# Recognition of an ArsR family regulator by a helical minibinder

The starting design is a 90-residue minibinder that sets its third and fourth helices against an ArsR family transcriptional regulator from Phenylobacterium.

Target sequence: MQQILSDERRLAILRCLWKSPGHCANEEVLGKYLRQVALYGGCDATRSALDHLDRVGAVHTRMHLSLMVAELTRRGADAAEGCTELEGVPKVGADCPY

Starting design: SPEAELERALDELRELGDELRTVEEFLDAVAEAASDLADRFDDAEIPKAIFAMADRFVDNQQLGDESIPVYNQVYWRMARTVDEKRAANQ

The predicted pose of the binder on its target:
């Protein structure tokens, strides 16, 4: 159950970034999006998901104004579009609600 | 105290968020608030105050799911303003 929620959180983050201008957002914006899709697990869960996405090459993270900021990579954009699969990230289905 | 000063700033910005009507007016107010906050507070406190302001605007305009692009615009306007303010102060 926890692994399923963690995996879906990572996908939702990729989808949010993909829809955002510049493919970039900070952890507060991502947290608000996660609340809207009922996947929010707190600040630590958001950072943990971003750390994972950074490790698999789906985003680059940096700190700005004490907030973690994530920018989607080409590989992350491909995963958000369903063109590739990443470890720990569910494949985008036709009915993806994010 | 620093905590009391932050709480007063939060209250002032929430009231301002209640009064604004358009996203463009709001983003201009965000820039002005961010410039003032950059003189008074550390990096950790500035986003807290600005997002408190944004929460009121989003609620008052009843944006719901359409709020995410607005929050992202708020962040970028705030971040650019703080960065420019601090570069000018060096």
């Amino acid at each position: 159950m926890q692994q399923i929620l963690s995996d879906e959180r990572r996908l939702a983050i990729l989808r949010c970034l993909w829809k955002s201008p510049g493919h970039c957002a900070n952890e507060e914006v991502l947290g608000k999006y996660l609340r809207q899709v009922a996947l929010y697990g707190g600040c630590d869960a958001t950072r943990s998901a971003l750390d994972h996405l950074d490790r698999v090459g789906a985003v680059h993270t940096r700190m700005h104004l004490s907030l973690m900021v994530a920018e989607l990579t080409r590989r992350g954009a491909d995963a958000a579009e369903g063109c590739t699969e990443l470890e720990g990230v569910p494949k985008v289905g036709a009915d993806c609600p994010y | 105290s620093p905590e009391a000063e932050l709480e007063r700033a939060l209250d002032e910005l929430r009231e301002l968020g209640d009064e604004l009507r358009t996203v463009e007016e709001f983003l201009d107010a965000v820039a002005e608030a961010a410039s003032d906050l950059a003189d008074r507070f550390d990096d950790a406190e500035i986003p807290k105050a600005i997002f408190a302001m944004a929460d009121r605007f989003v609620d008052n305009q009843q944006l719901g799911d359409e709020s995410i692009p607005v929050y992202n615009q708020v962040y970028w306007r705030m971040a650019r303003t703080v960065d420019e303010k601090r570069a000018a102060n060096q």

Helix 4 supplies most of the interface. Near its beginning, binder I68 lies against target K32, Y33 and Q36, while binder S67 and the backbone of G64 hydrogen-bond to that glutamine. Midway, binder N72 bonds to the backbone of target C24. Farther along, binder Y75, W76, V82 and D83 meet a surface formed by target C24, N26, H64, L65, L67 and V69. Helix 3 contributes P47, F51 and a salt bridge from binder D55 to target K32.

All structures and binding outcomes here come from computation, not measurement. Each design is compared with the reference, the best design up to that point.

## 1. D to N at position 65

In silico, replacing D with N at position 65 should leave affinity about the same. Either side chain, at the start of helix 4, only grazes target Q36, so the negative charge appears to matter little. The starting design remains the reference.

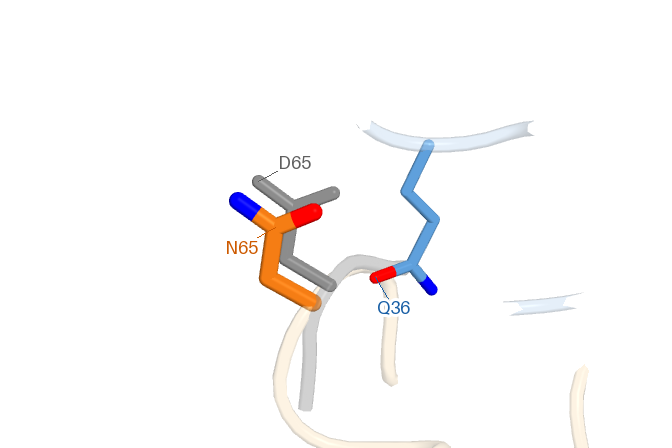
D to N at position 65 beside target Q36, with the old side chain gray, the new one orange and the target residue blue. Only one of the repeated predictions is pictured each time, with dashes for its possible hydrogen bonds; the text goes by what most predictions agree on, which may be fewer bonds.

## 2. I to A at position 68

With I to A at position 68, predicted binding is far worse. Isoleucine rests against K32, Y33 and Q36 on a target helix, whereas the alanine design cannot be placed reliably. A methyl group probably fills too little of this space, and isoleucine stays.

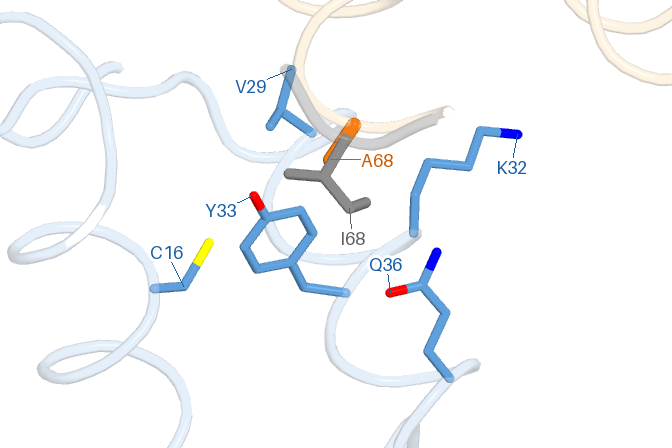
I to A at position 68, with target C16, V29, K32, Y33 and Q36.

## 3. A to E at position 44

The design with A to E at position 44 is predicted to bind about as strongly as the reference. This loop residue skims target S66 in both forms, and the added carboxylate finds no partner. The replacement is not kept.

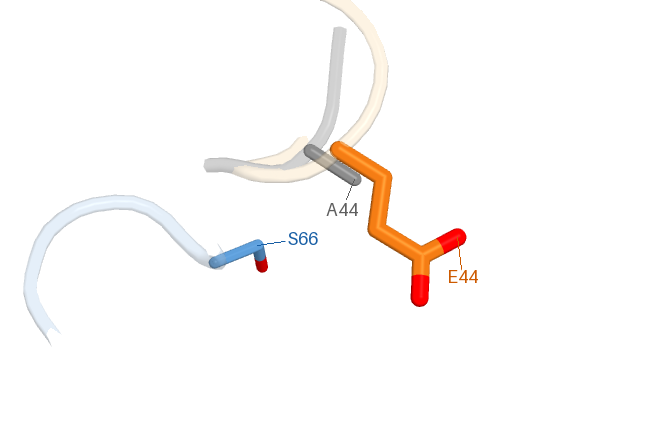
A to E at position 44, with target S66.

## 4. Y to F at position 75

In silico, Y to F at position 75 should raise affinity for the target. The tyrosine on helix 4 covers target N26, L67 and V69 and hydrogen-bonds to H64. Phenylalanine keeps these neighbours but simply rests against the histidine. Binder W76 also gains contact with target V69, and binder M78 with target L65. Removing the hydroxyl may let the helix settle into nonpolar contacts worth more than the lost bond. This design becomes the reference.

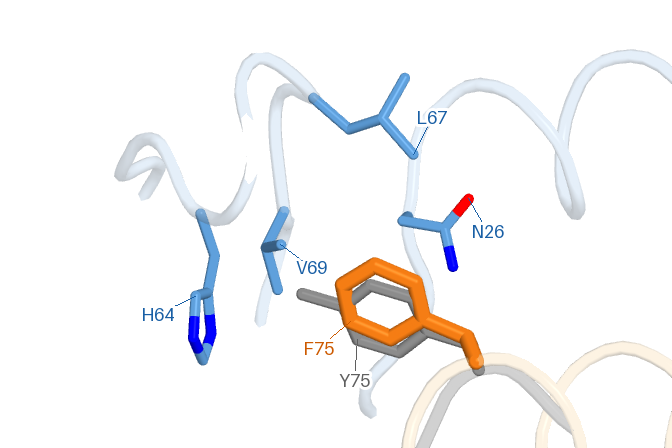
Y to F at position 75, with target N26, H64, L67 and V69.

## 5. A to M at position 79

With A to M at position 79, modelled binding is far worse. Alanine, a turn beyond binder F75, scarcely reaches target H64 and L65. Methionine presses on H64, but binder F51, N72 and F75 lose their respective contacts with target K32, A25 and L67. The longer side chain may act as a wedge between the proteins. Alanine is retained.

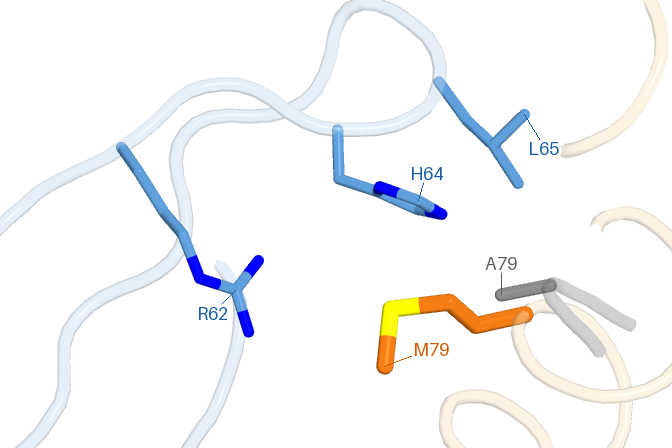
A to M at position 79, with target R62, H64 and L65.

## 6. P to A at position 47 and I to M at position 68

A design combining P to A at position 47 with I to M at position 68 is predicted to bind far more weakly than the reference. Binder P47 had met target L67, and binder I68 the helix bearing target K32, Y33 and Q36. No dependable arrangement emerges for the new design, so the loss cannot be assigned to either replacement. Both are dropped.

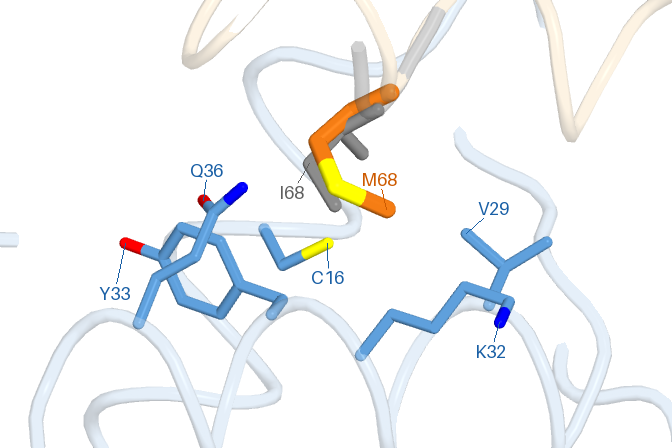
I to M at position 68, with target C16, V29, K32, Y33 and Q36.

## 7. F to H at position 51

In silico, F to H at position 51 should lower affinity sharply. From helix 3, phenylalanine spans target E28, V29 and K32, while histidine reaches only E28. The smaller, more polar ring is probably a poor cover for valine and the hydrocarbon portions of the charged side chains. The reference stands.

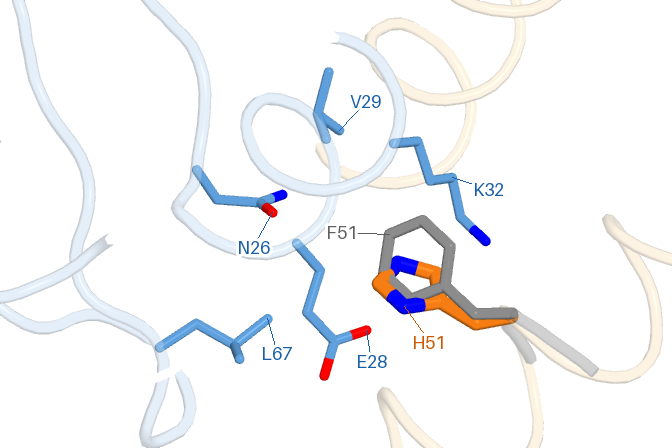
F to H at position 51, with target N26, E28, V29, K32 and L67.

## 8. I to L at position 68

With I to L at position 68, computed binding is worse. Leucine still meets target K32, Y33 and Q36, but binder F51 parts from target V29 and K32, and the backbone of binder G64 loses its bond to target Q36. Because the two side chains are isomers, the result suggests that shape matters here, with a shifted branch unsettling nearby contacts. Isoleucine stays.

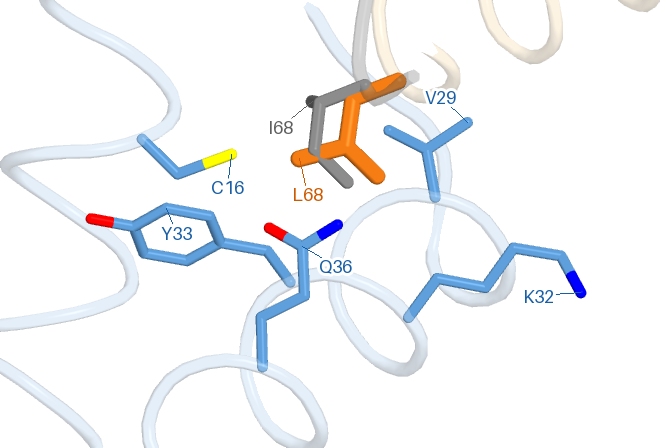
I to L at position 68, with target C16, V29, K32, Y33 and Q36.

## 9. A to L at position 79

The design with A to L at position 79 is expected to bind far more weakly than the reference. Leucine leans on target H64 and L65, which alanine only brushes, and binder P47 also reaches L65. However, binder N72 trades its bond to the target C24 backbone for one to S20 and leaves A25, while binder F51 loses target K32. As with methionine, added bulk seems to gain local contact by displacing the rest of the interface. The replacement is rejected.

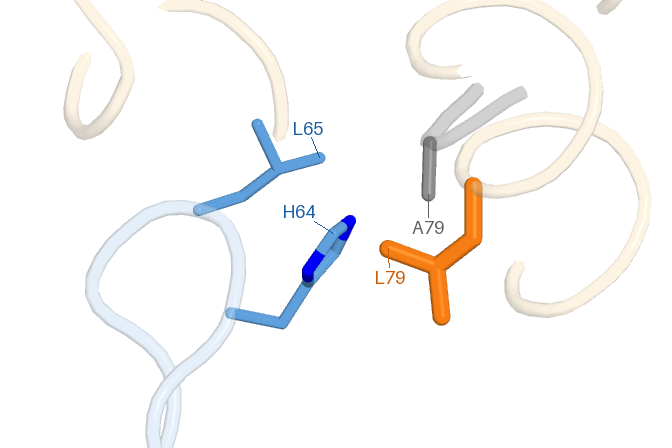
A to L at position 79, with target H64 and L65.

## 10. I to V at position 68

In silico, I to V at position 68 should lower affinity. Valine keeps target Y33 but gives up K32 and Q36, and binder F51 again loses target V29 and K32. Valine branches like isoleucine but is a carbon shorter, so the site appears to need reach as well as shape. The reference is unchanged.

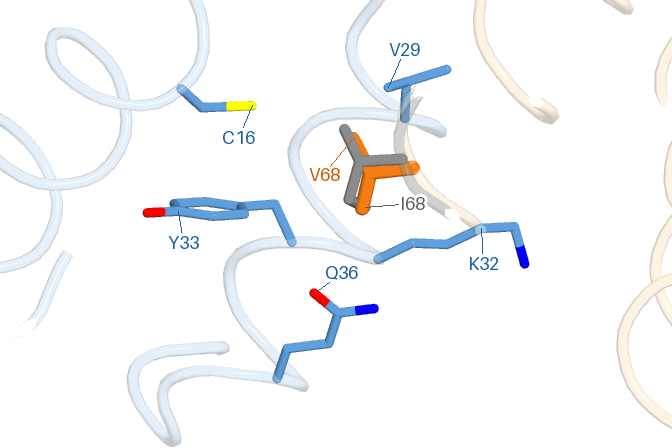
I to V at position 68, with target C16, V29, K32, Y33 and Q36.

## 11. W to E at position 76 and V to W at position 82

With W to E at position 76 and V to W at position 82, predicted binding is far worse. In the reference, binder W76 covers target C24 and V69, and binder V82 meets target L65. The new design has no trustworthy placement. A charge facing nonpolar surface could be responsible, as could crowding late in helix 4, but the effects are not separated. Neither replacement is kept.

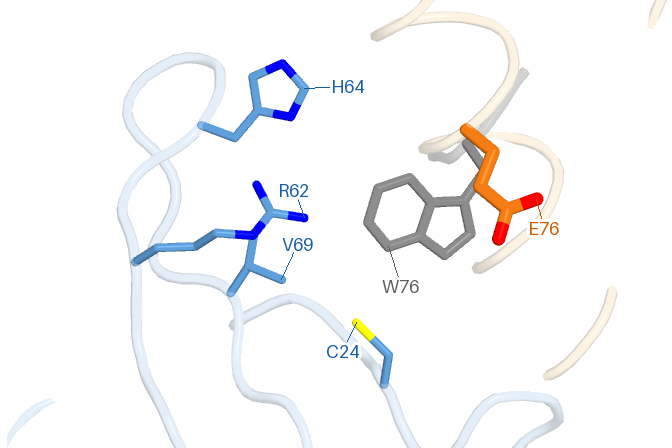
W to E at position 76, with target C24, R62, H64 and V69.

## 12. D to H at position 65 and T to V at position 81

The design with D to H at position 65 and T to V at position 81 is predicted to bind more strongly than the reference. Histidine hydrogen-bonds to target Q36, which aspartate and asparagine only graze. Position 81, also on helix 4, makes no consistent target contact in either form. The new bond is a plausible cause, although neither replacement is tested alone. Both join F75 in the new reference.

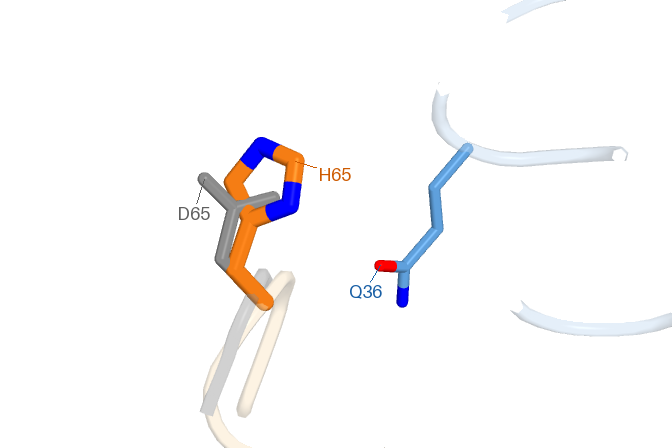
D to H at position 65, with target Q36.

## 13. G to A at position 17

In silico, G to A at position 17 should raise affinity. This helix 1 position has no persistent contact with the target before or after, so contacts do not explain the gain. Alanine favors helices more than glycine does and may steady the binder's fold. The replacement is carried into the reference.

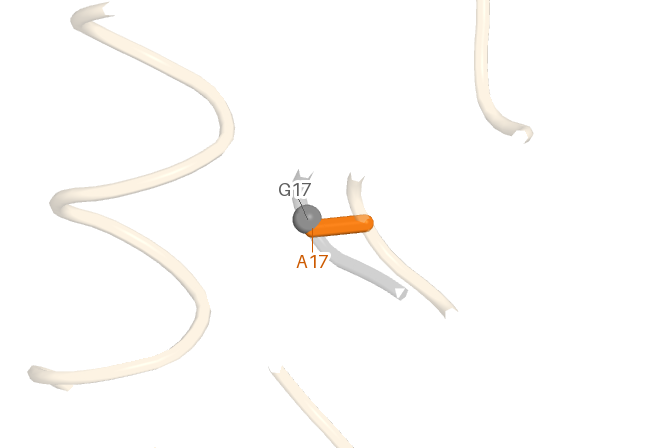
G to A at position 17, with no target residue near enough to be drawn.

## 14. D to V at position 43

With D to V at position 43, modelled binding is essentially unaffected. Both residues lie against target L65 from a binder loop, and making this contact more hydrophobic brings no evident benefit. Aspartate remains.

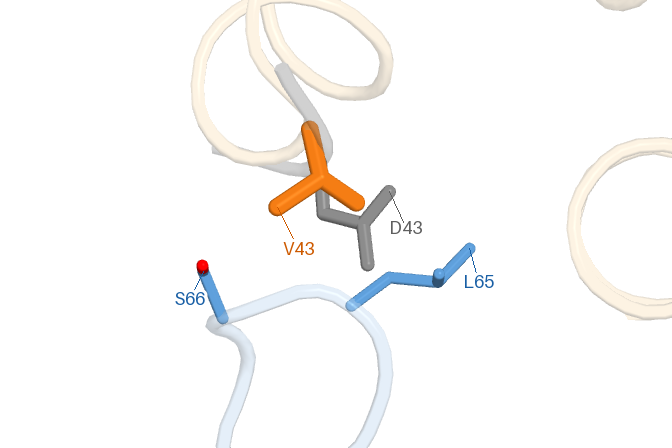
D to V at position 43, with target L65 and S66.

## 15. P to I at position 47 and F to L at position 75

The design pairing P to I at position 47 with F to L at position 75 is expected to bind far more weakly than the reference. Both original residues touch target L67, and binder F75 also covers target N26, H64 and V69. Reshaping both may spoil the fit around L67, but the new complex is too uncertain to show this or to implicate one replacement. Both are discarded.

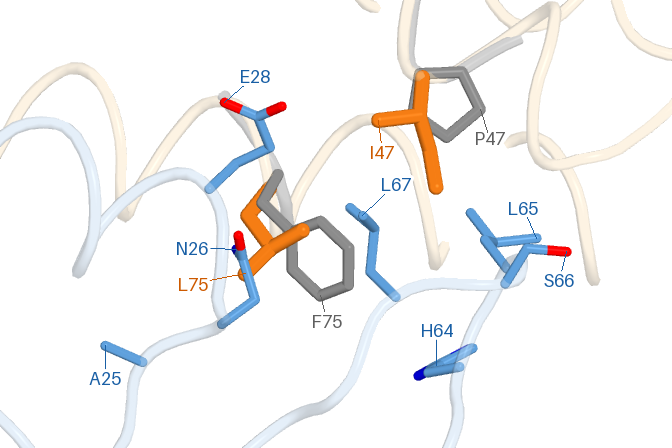
P to I at position 47 and F to L at position 75, laid onto the earlier design's pose, with target A25, N26, E28, H64, L65, S66 and L67.

## 16. F to T at position 75

In silico, F to T at position 75 should not appreciably alter affinity. Threonine exchanges the ring's broad contact for a hydrogen bond to target N26. Binder Y71 gains target V29, binder N72 leaves target C24 and A25 to bond with S20, and binder W76 loses target C24. These changes seem to balance, suggesting that a ring is not essential here. Phenylalanine is retained.

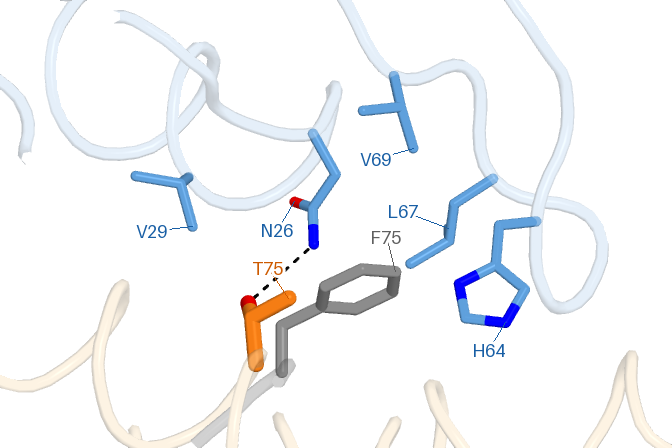
F to T at position 75, with target N26, V29, H64, L67 and V69.

## The final design

The best design overall is design 13, which carries G to A at position 17, D to H at position 65, Y to F at position 75 and T to V at position 81. It is predicted to bind far better than the starting design, and its interface is modelled with confidence.

Final sequence: SPEAELERALDELRELADELRTVEEFLDAVAEAASDLADRFDDAEIPKAIFAMADRFVDNQQLGHESIPVYNQVFWRMARVVDEKRAANQ

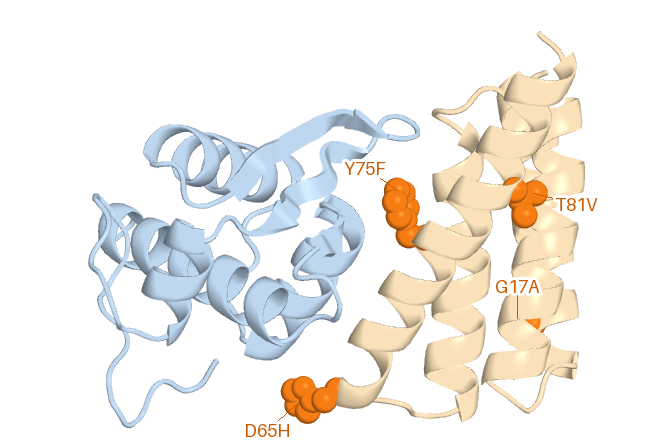
The whole final complex, with the target pale blue, the binder pale orange and the side chains that differ from the start as orange spheres.

## What this target wants from a binder

Against the target helix running through E28 to Q36, the predictions favor closely fitted hydrophobic side chains: isoleucine at binder position 68 over alanine, valine or leucine, and phenylalanine at 51 over histidine. Polar contacts surround them. Binder D55 pairs with target K32, which binder Y71 also touches, while binder S67, H65 and the G64 backbone bond to target Q36. The benefit of binder H65 is seen only together with V81.

Over the target's strands and adjoining loop, the predictions favor phenylalanine over tyrosine at binder position 75, with threonine about equal to phenylalanine. The best design also keeps nonpolar contacts from binder P47, W76, M78 and V82, and hydrogen bonds from binder N72 and D83 to target C24 and H64, though none of these binder residues is tested alone. Away from the interface, alanine is preferred to glycine at binder position 17.

The changes to avoid, by these predictions, are added bulk at binder position 79, a different size or branching at 68 and a smaller polar ring at 51. The loop replacements at 43 and 44 are tolerated but offer no computed gain.